Client: The target is a bacterial peptidase A2 domain-containing protein: MPSVNLGIDRTLGPILQAYILPTKYRIDALIKAKLPVPAAELGTFLLDTGASQTCVDPLIISKLGLTPTDFISIQTPSTNGVPAQCGTYDIGIIIGPTIAPSEVLNPILNMSYYCTLNVVEASLSHQGISGLIGRDILEQCILFYNGRVGGFTLSW

The starting minibinder is: SEEEELEREMEEAEKAAREFLKKHGHLVPENGGVLIVKWRNFILLFIENEDGEVDVYVVPLAQ

Structure prediction before any mutation:
Amino acid sequence: MPSVNLGIDRTLGPILQAYILPTKYRIDALIKAKLPVPAAELGTFLLDTGASQTCVDPLIISKLGLTPTDFISIQTPSTNGVPAQCGTYDIGIIIGPTIAPSEVLNPILNMSYYCTLNVVEASLSHQGISGLIGRDILEQCILFYNGRVGGFTLSW
Amino acid sequence: SEEEELEREMEEAEKAAREFLKKHGHLVPENGGVLIVKWRNFILLFIENEDGEVDVYVVPLAQ
């Protein structure tokens, strides 16, 4: 069972790096239209069991050139009880160990988690993170949070 | 130009992915499974489709 095993950040909590990219369907459509495929964007994401839906910072969404699929109203403590209208977007996400690019293809080094999902934009860069990984992803994983040693494991 | 260089690099990545698939396609998990390979400045996604064939997606990495 593939996994990542990381330290819990003293300030930010259980964070990991993940790549955000267009969905495989959008990538295929771009190629067929002879349009450039945008580069995958690396970001820092907080694992958040309190979030029902994964969210991503608008800067990443903008760099990928994505069009919103819908808009929803969100009420959080940061909105002080006032709902905010947020766009939703279809994305691909890759979670796994950060591995330097290689001149040699080696599949044993690339046991990453991948899925496509609908996410909500959320402005989180001021908090030092690129988004939240919510239960839409976490329900497909095993999360072991070990506060006694300050580590966590995410398995899929 | 930078566009011409990226296009050439994308073609090389696609060729590398097809060669890899030819030799190692059995490593792609069944039933919609995904194999991900980082190669140079690219992510190579190998995804089994509903027909049981493996689709390949080549995605540049941001700098």

Consultant: All structures and binding changes here are computed, reflecting how a structure prediction model judges each variant's interface, and none is measured.

Client: The first trial is I47L, on the binder's second strand, where isoleucine touches target K24 and Y114. What happens?

Consultant: Predicted binding is about the same, so the starting design stays. Leucine keeps Y114 but loses K24, and the pose shifts, with binder F20 trading target L105 and P107 for V104. The gains and losses may cancel.

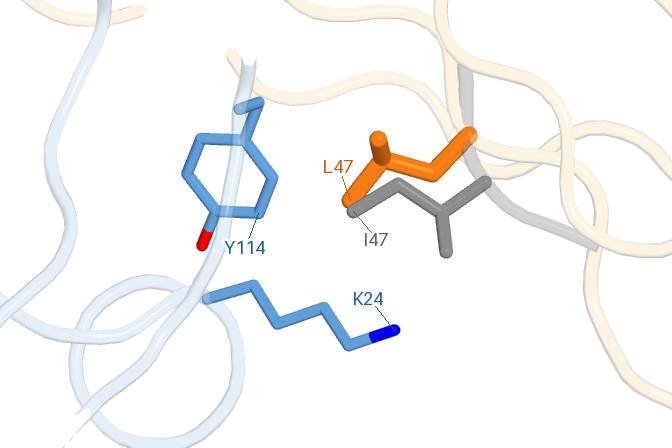
Binder swap I47L beside target K24 and Y114, with the old side chain gray, the new one orange and target residues blue. Each close-up shows one of several predicted models, with close polar atoms joined by dashes; some don't hold up in repeat predictions, and the text doesn't count them.

Client: What about P60Y? This third-strand proline touches target V37 and A39 and makes a backbone hydrogen bond with A40.

Consultant: The predicted effect is neutral, and the swap is dropped. Tyrosine loses V37 but retains A39 and the backbone bond, which may matter more than the side chain.

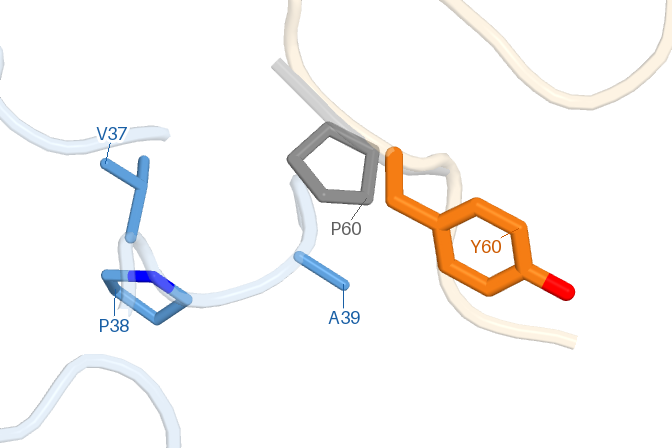
P60Y with target V37, P38 and A39.

Client: G25P changes a loop glycine with no steady target contact. How does it fare?

Consultant: It brings a predicted gain and becomes the best design so far. Proline has no steady contact either, but binder F20 gains target N106, binder W39 gains E103, and binder I36 forms a backbone hydrogen bond to N110. Proline restricts the backbone, so it may help indirectly by stiffening the loop.

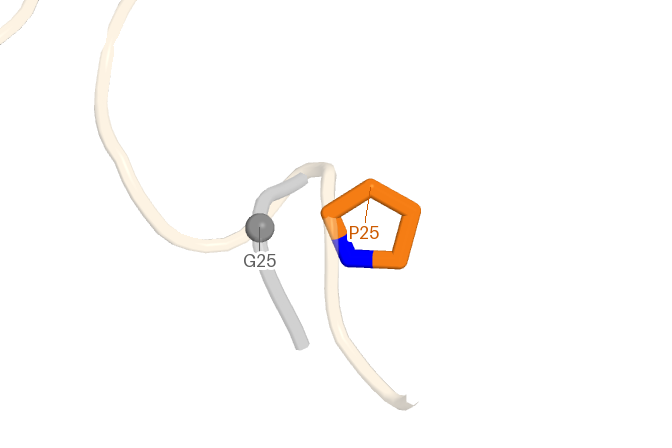
G25P, with no target residue close enough to draw.

Client: With P25 in place, what does L61V do? This leucine, in the binder's tail, touches target Y19 and P101.

Consultant: Binding is predicted to change little, so leucine stays. The shorter valine keeps Y19 and loses P101, suggesting that the latter contact is dispensable.

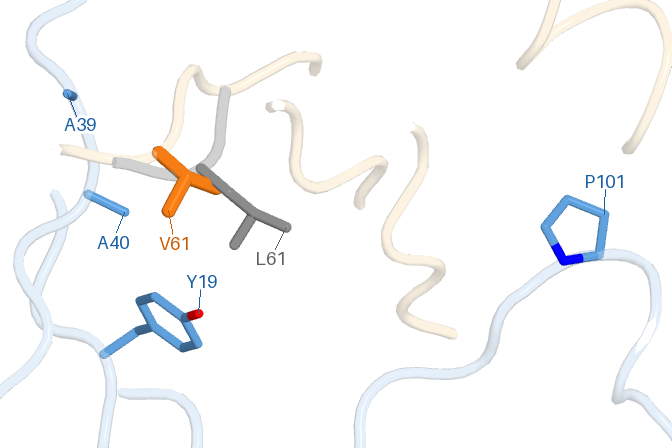
L61V with target Y19, A39, A40 and P101.

Client: And L44Y, where the second-strand leucine only grazes target L105?

Consultant: It is predicted to bind worse and is discarded. Tyrosine finds no steady contact, the pose shifts, and binder F20 loses target L105. The larger ring may crowd the binder's own side chains.

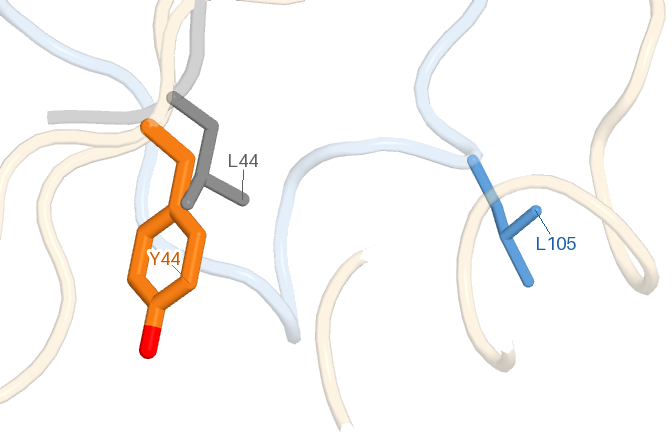
L44Y with target L105.

Client: Next come A17S, R40K, Y57E and L61F together. Helix residue A17 brushes target L105, and loop residue R40 has a salt bridge to E103 and a backbone bond with S102. Third-strand Y57 touches target K24 and I27, while L61 touches Y19 and P101.

Consultant: The predicted loss is large, and none is kept. The model cannot place this binder confidently, so there are no new contacts to read. Replacing Y57's ring with a charge could hurt beside hydrophobic target I27, but no swap can be singled out.

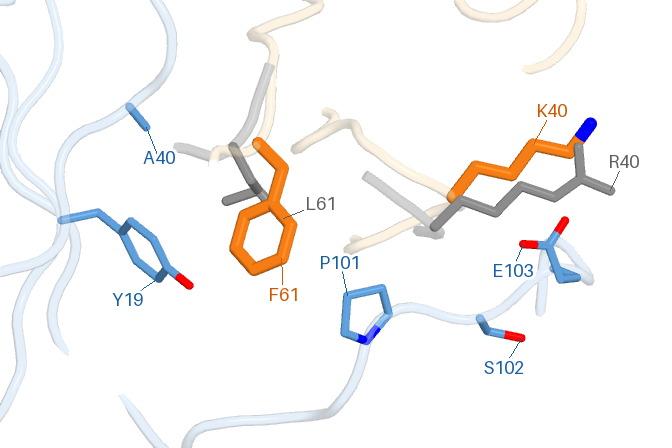
R40K and L61F with target Y19, A40, P101, S102 and E103.

Client: How about R40T alone, at the arginine that engages target S102 and E103?

Consultant: By the model, it is less likely to bind, so arginine remains. Threonine holds no steady contact, losing both the salt bridge and the backbone bond. It is short and uncharged, which probably makes it a poor partner for the acidic E103.

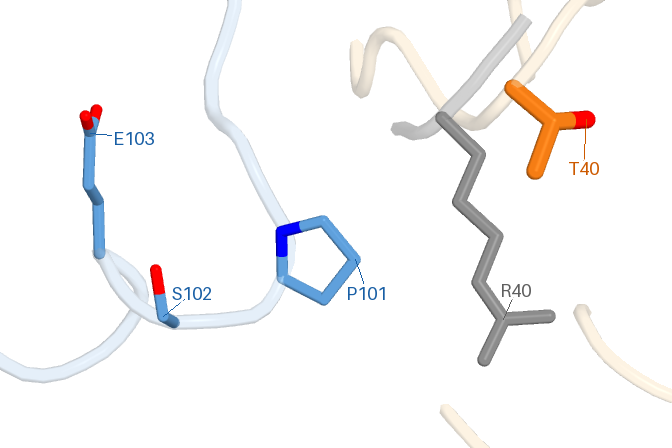
R40T with target P101, S102 and E103.

Client: What follows from W39N? This first-strand tryptophan lies against target E103, V104 and L105 and hydrogen-bonds to E103's backbone.

Consultant: The predicted effect is strongly negative, and tryptophan stays. The pose shifts, leaving asparagine touching only target P101. Asparagine can donate a hydrogen bond too, but it lacks the broad ring that seems to anchor this greasy stretch of target loop.

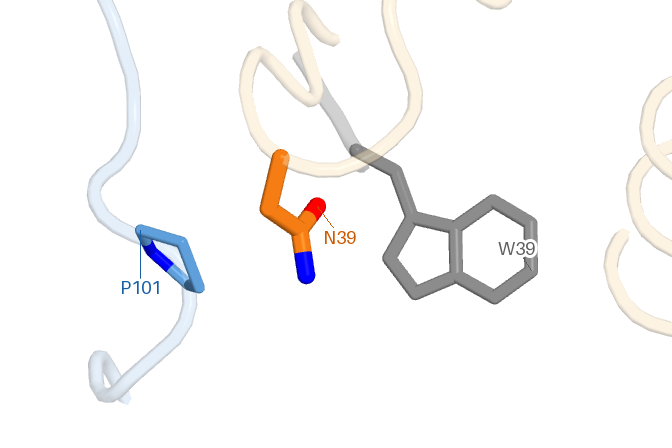
W39N with target P101, the old binder laid onto the new pose.

Client: F20Y adds a hydroxyl to the helix phenylalanine that touches target L105, N106 and P107. What is the result?

Consultant: It gives a predicted loss and is set aside. Of those partners, tyrosine keeps only L105. The polar tip may fit poorly in these largely hydrophobic surroundings.

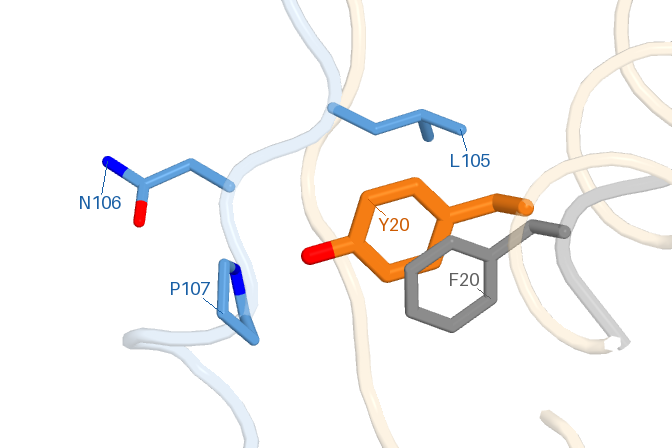
F20Y with target L105, N106 and P107.

Client: And F20R, replacing that same ring against target L105, N106 and P107?

Consultant: This is also predicted to bind worse than the best design so far, so F20 stays. Arginine loses all those partners and instead touches target P101, hydrogen-bonding to its backbone. Both replacements suggest that the site prefers a nonpolar side chain.

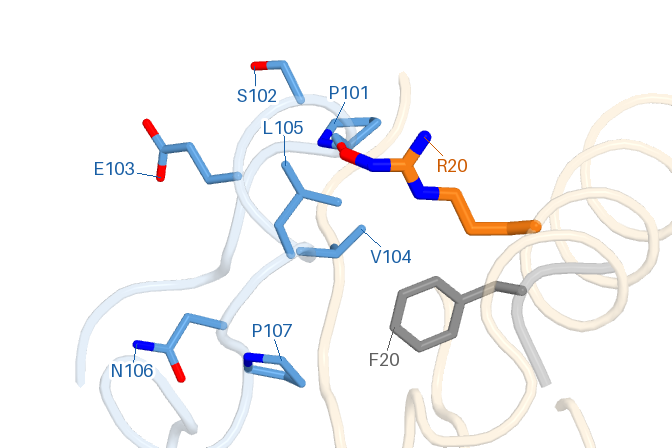
F20R with the target loop from P101 to P107.

Client: Another trial combines A16Q, F20Y, I36V and L61P. Helix residue A16 skims target L105, and F20 touches L105 through P107. First-strand I36 meets target I94, Y114 and N110, with a backbone bond to the last, and L61 meets Y19 and P101.

Consultant: The variant is far less likely to bind, by the model, and is dropped. No reliable pose emerges. F20Y is unfavorable alone and may contribute, but the other swaps' shares are unknown.

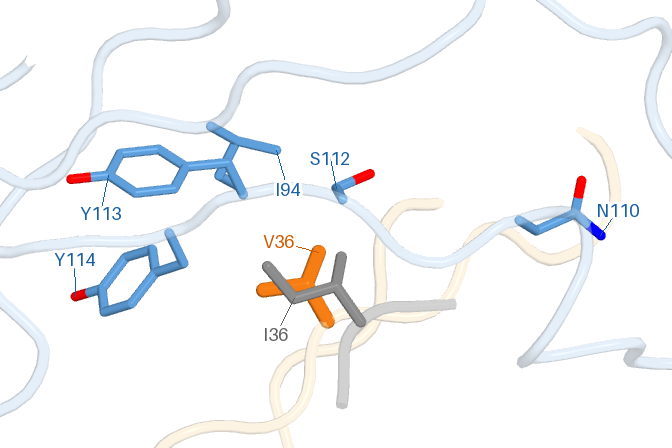
I36V with target I94, N110, S112, Y113 and Y114.

Client: What does L27M do, at a loop leucine resting against target P107?

Consultant: There is no clear predicted gain or loss, so leucine is retained. Methionine also reaches P107, suggesting that either hydrophobic chain can serve.

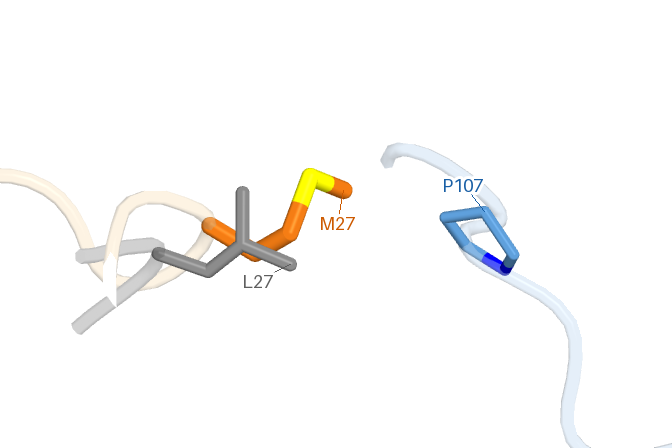
L27M with target P107.

Client: Now K38F, on the first strand. Lysine touches target Y19 and P101 and makes a backbone bond with S102.

Consultant: It is predicted to bind better, making this the best design so far. Phenylalanine keeps Y19 and the backbone bond but loses P101. No added contact explains the gain, though an uncharged ring may suit the surface around Y19 better than lysine does.

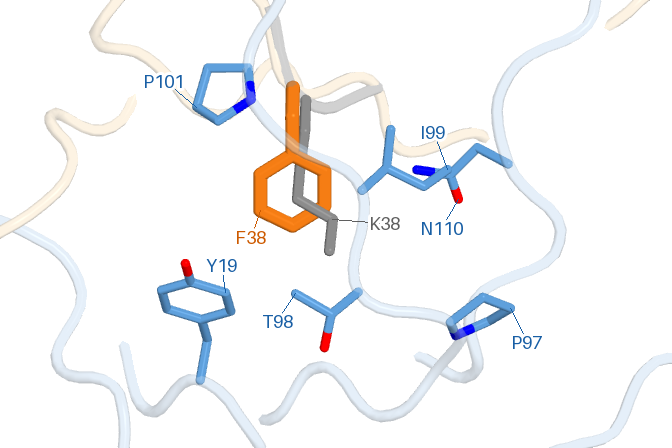
K38F with target Y19, P97, T98, I99, P101 and N110.

Client: On that design, what about I36V, E48R, V59I and L61V? I36 touches target I94, N110 and Y114, with its backbone bond to N110, while second-strand E48 has no steady partner. Third-strand V59 touches target L21 and A40, and L61 touches Y19 and P101.

Consultant: The predicted effect is positive, and all four join the best design so far. V36 touches target I94 and S112, I59 adds I27, V61 keeps only Y19, and R48 still has no steady partner. Binder F38 gains target I94 and I99 while losing its S102 bond, and binder Y57 gains a hydrogen bond to D28. Closer hydrophobic packing may be the reason, but no single swap can take the credit.

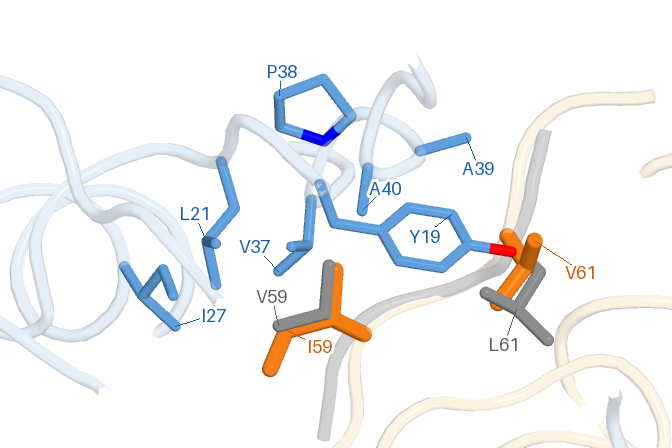
V59I and L61V with target Y19, L21, I27, V37, P38, A39 and A40.

Client: How does H24Y fare? This loop histidine touches target P107.

Consultant: Predicted binding is essentially unchanged, and histidine stays. Tyrosine touches P107 too, so either ring appears able to lie against the proline.

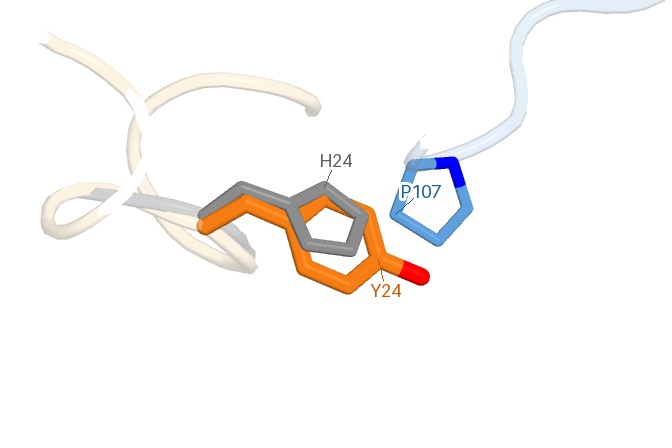
H24Y with target P107.

Client: Consider V37P, F38S, V61W and A62V. On the binder's first strand, V37 touches target I108, and F38 touches Y19, I94, T98 and I99. In the tail, V61 meets target Y19, while A62 meets E41 and makes a backbone bond with A40.

Consultant: Together they are predicted to bind much worse, and none is carried forward. P37 touches target L105, and S38 exchanges the ring's contacts for a hydrogen bond to A100's backbone. W61 spreads over target Y19 and I99 through P101, but V62 loses the A40 bond. Losing the ring and disturbing backbone pairing are plausible causes that this trial cannot separate.

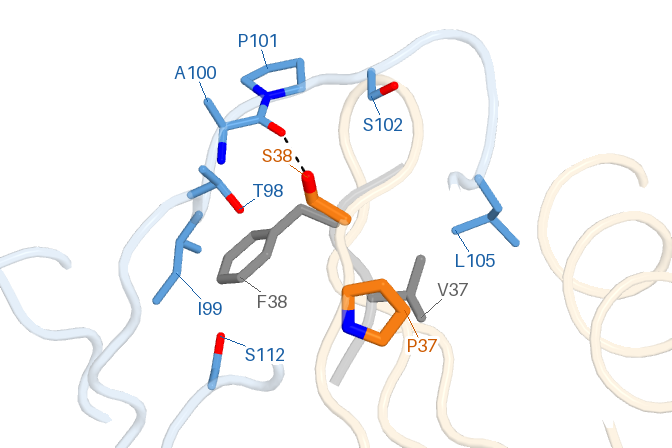
F38S and V37P with target T98, I99, A100, P101, S102, L105 and S112.

Client: Which design is best overall, and what does this target want?

Consultant: The best carries G25P, I36V, K38F, E48R, V59I and L61V. It has a confidently modelled interface and is predicted to bind far better than the start: SEEEELEREMEEAEKAAREFLKKHPHLVPENGGVLVVFWRNFILLFIRNEDGEVDVYVIPVAQ

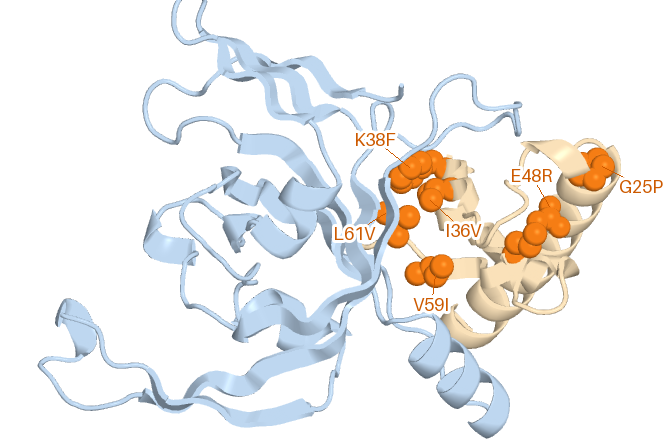
The final complex, with the target pale blue, the binder pale orange and side chains that differ from the start as orange spheres.

The predictions favor a hydrophobic face with a few polar anchors. Along the target loop from S102 to P107, they favor binder F20's nonpolar ring, W39's broad ring and hydrogen bond, and R40's long, positive side chain against E103. They also favor phenylalanine at binder position 38, near target Y19, I94 and I99, and proline at 25, probably for loop shape.

With less direct evidence, the modelled interface also rests on aliphatic binder residues: V36 and I43 at target I94; V34, L45 and I47 at Y114; and I59 at L21 and I27. Binder Y57 bonds to target D28, while the backbones of binder P60 and A62 pair with target A40.

Binder positions 24, 27, 47, 60 and 61 each tolerate the single swap tried. The predictions argue against polar or charged groups at 20, a small polar residue at 39, a short uncharged one at 40, and a bulky ring at 44.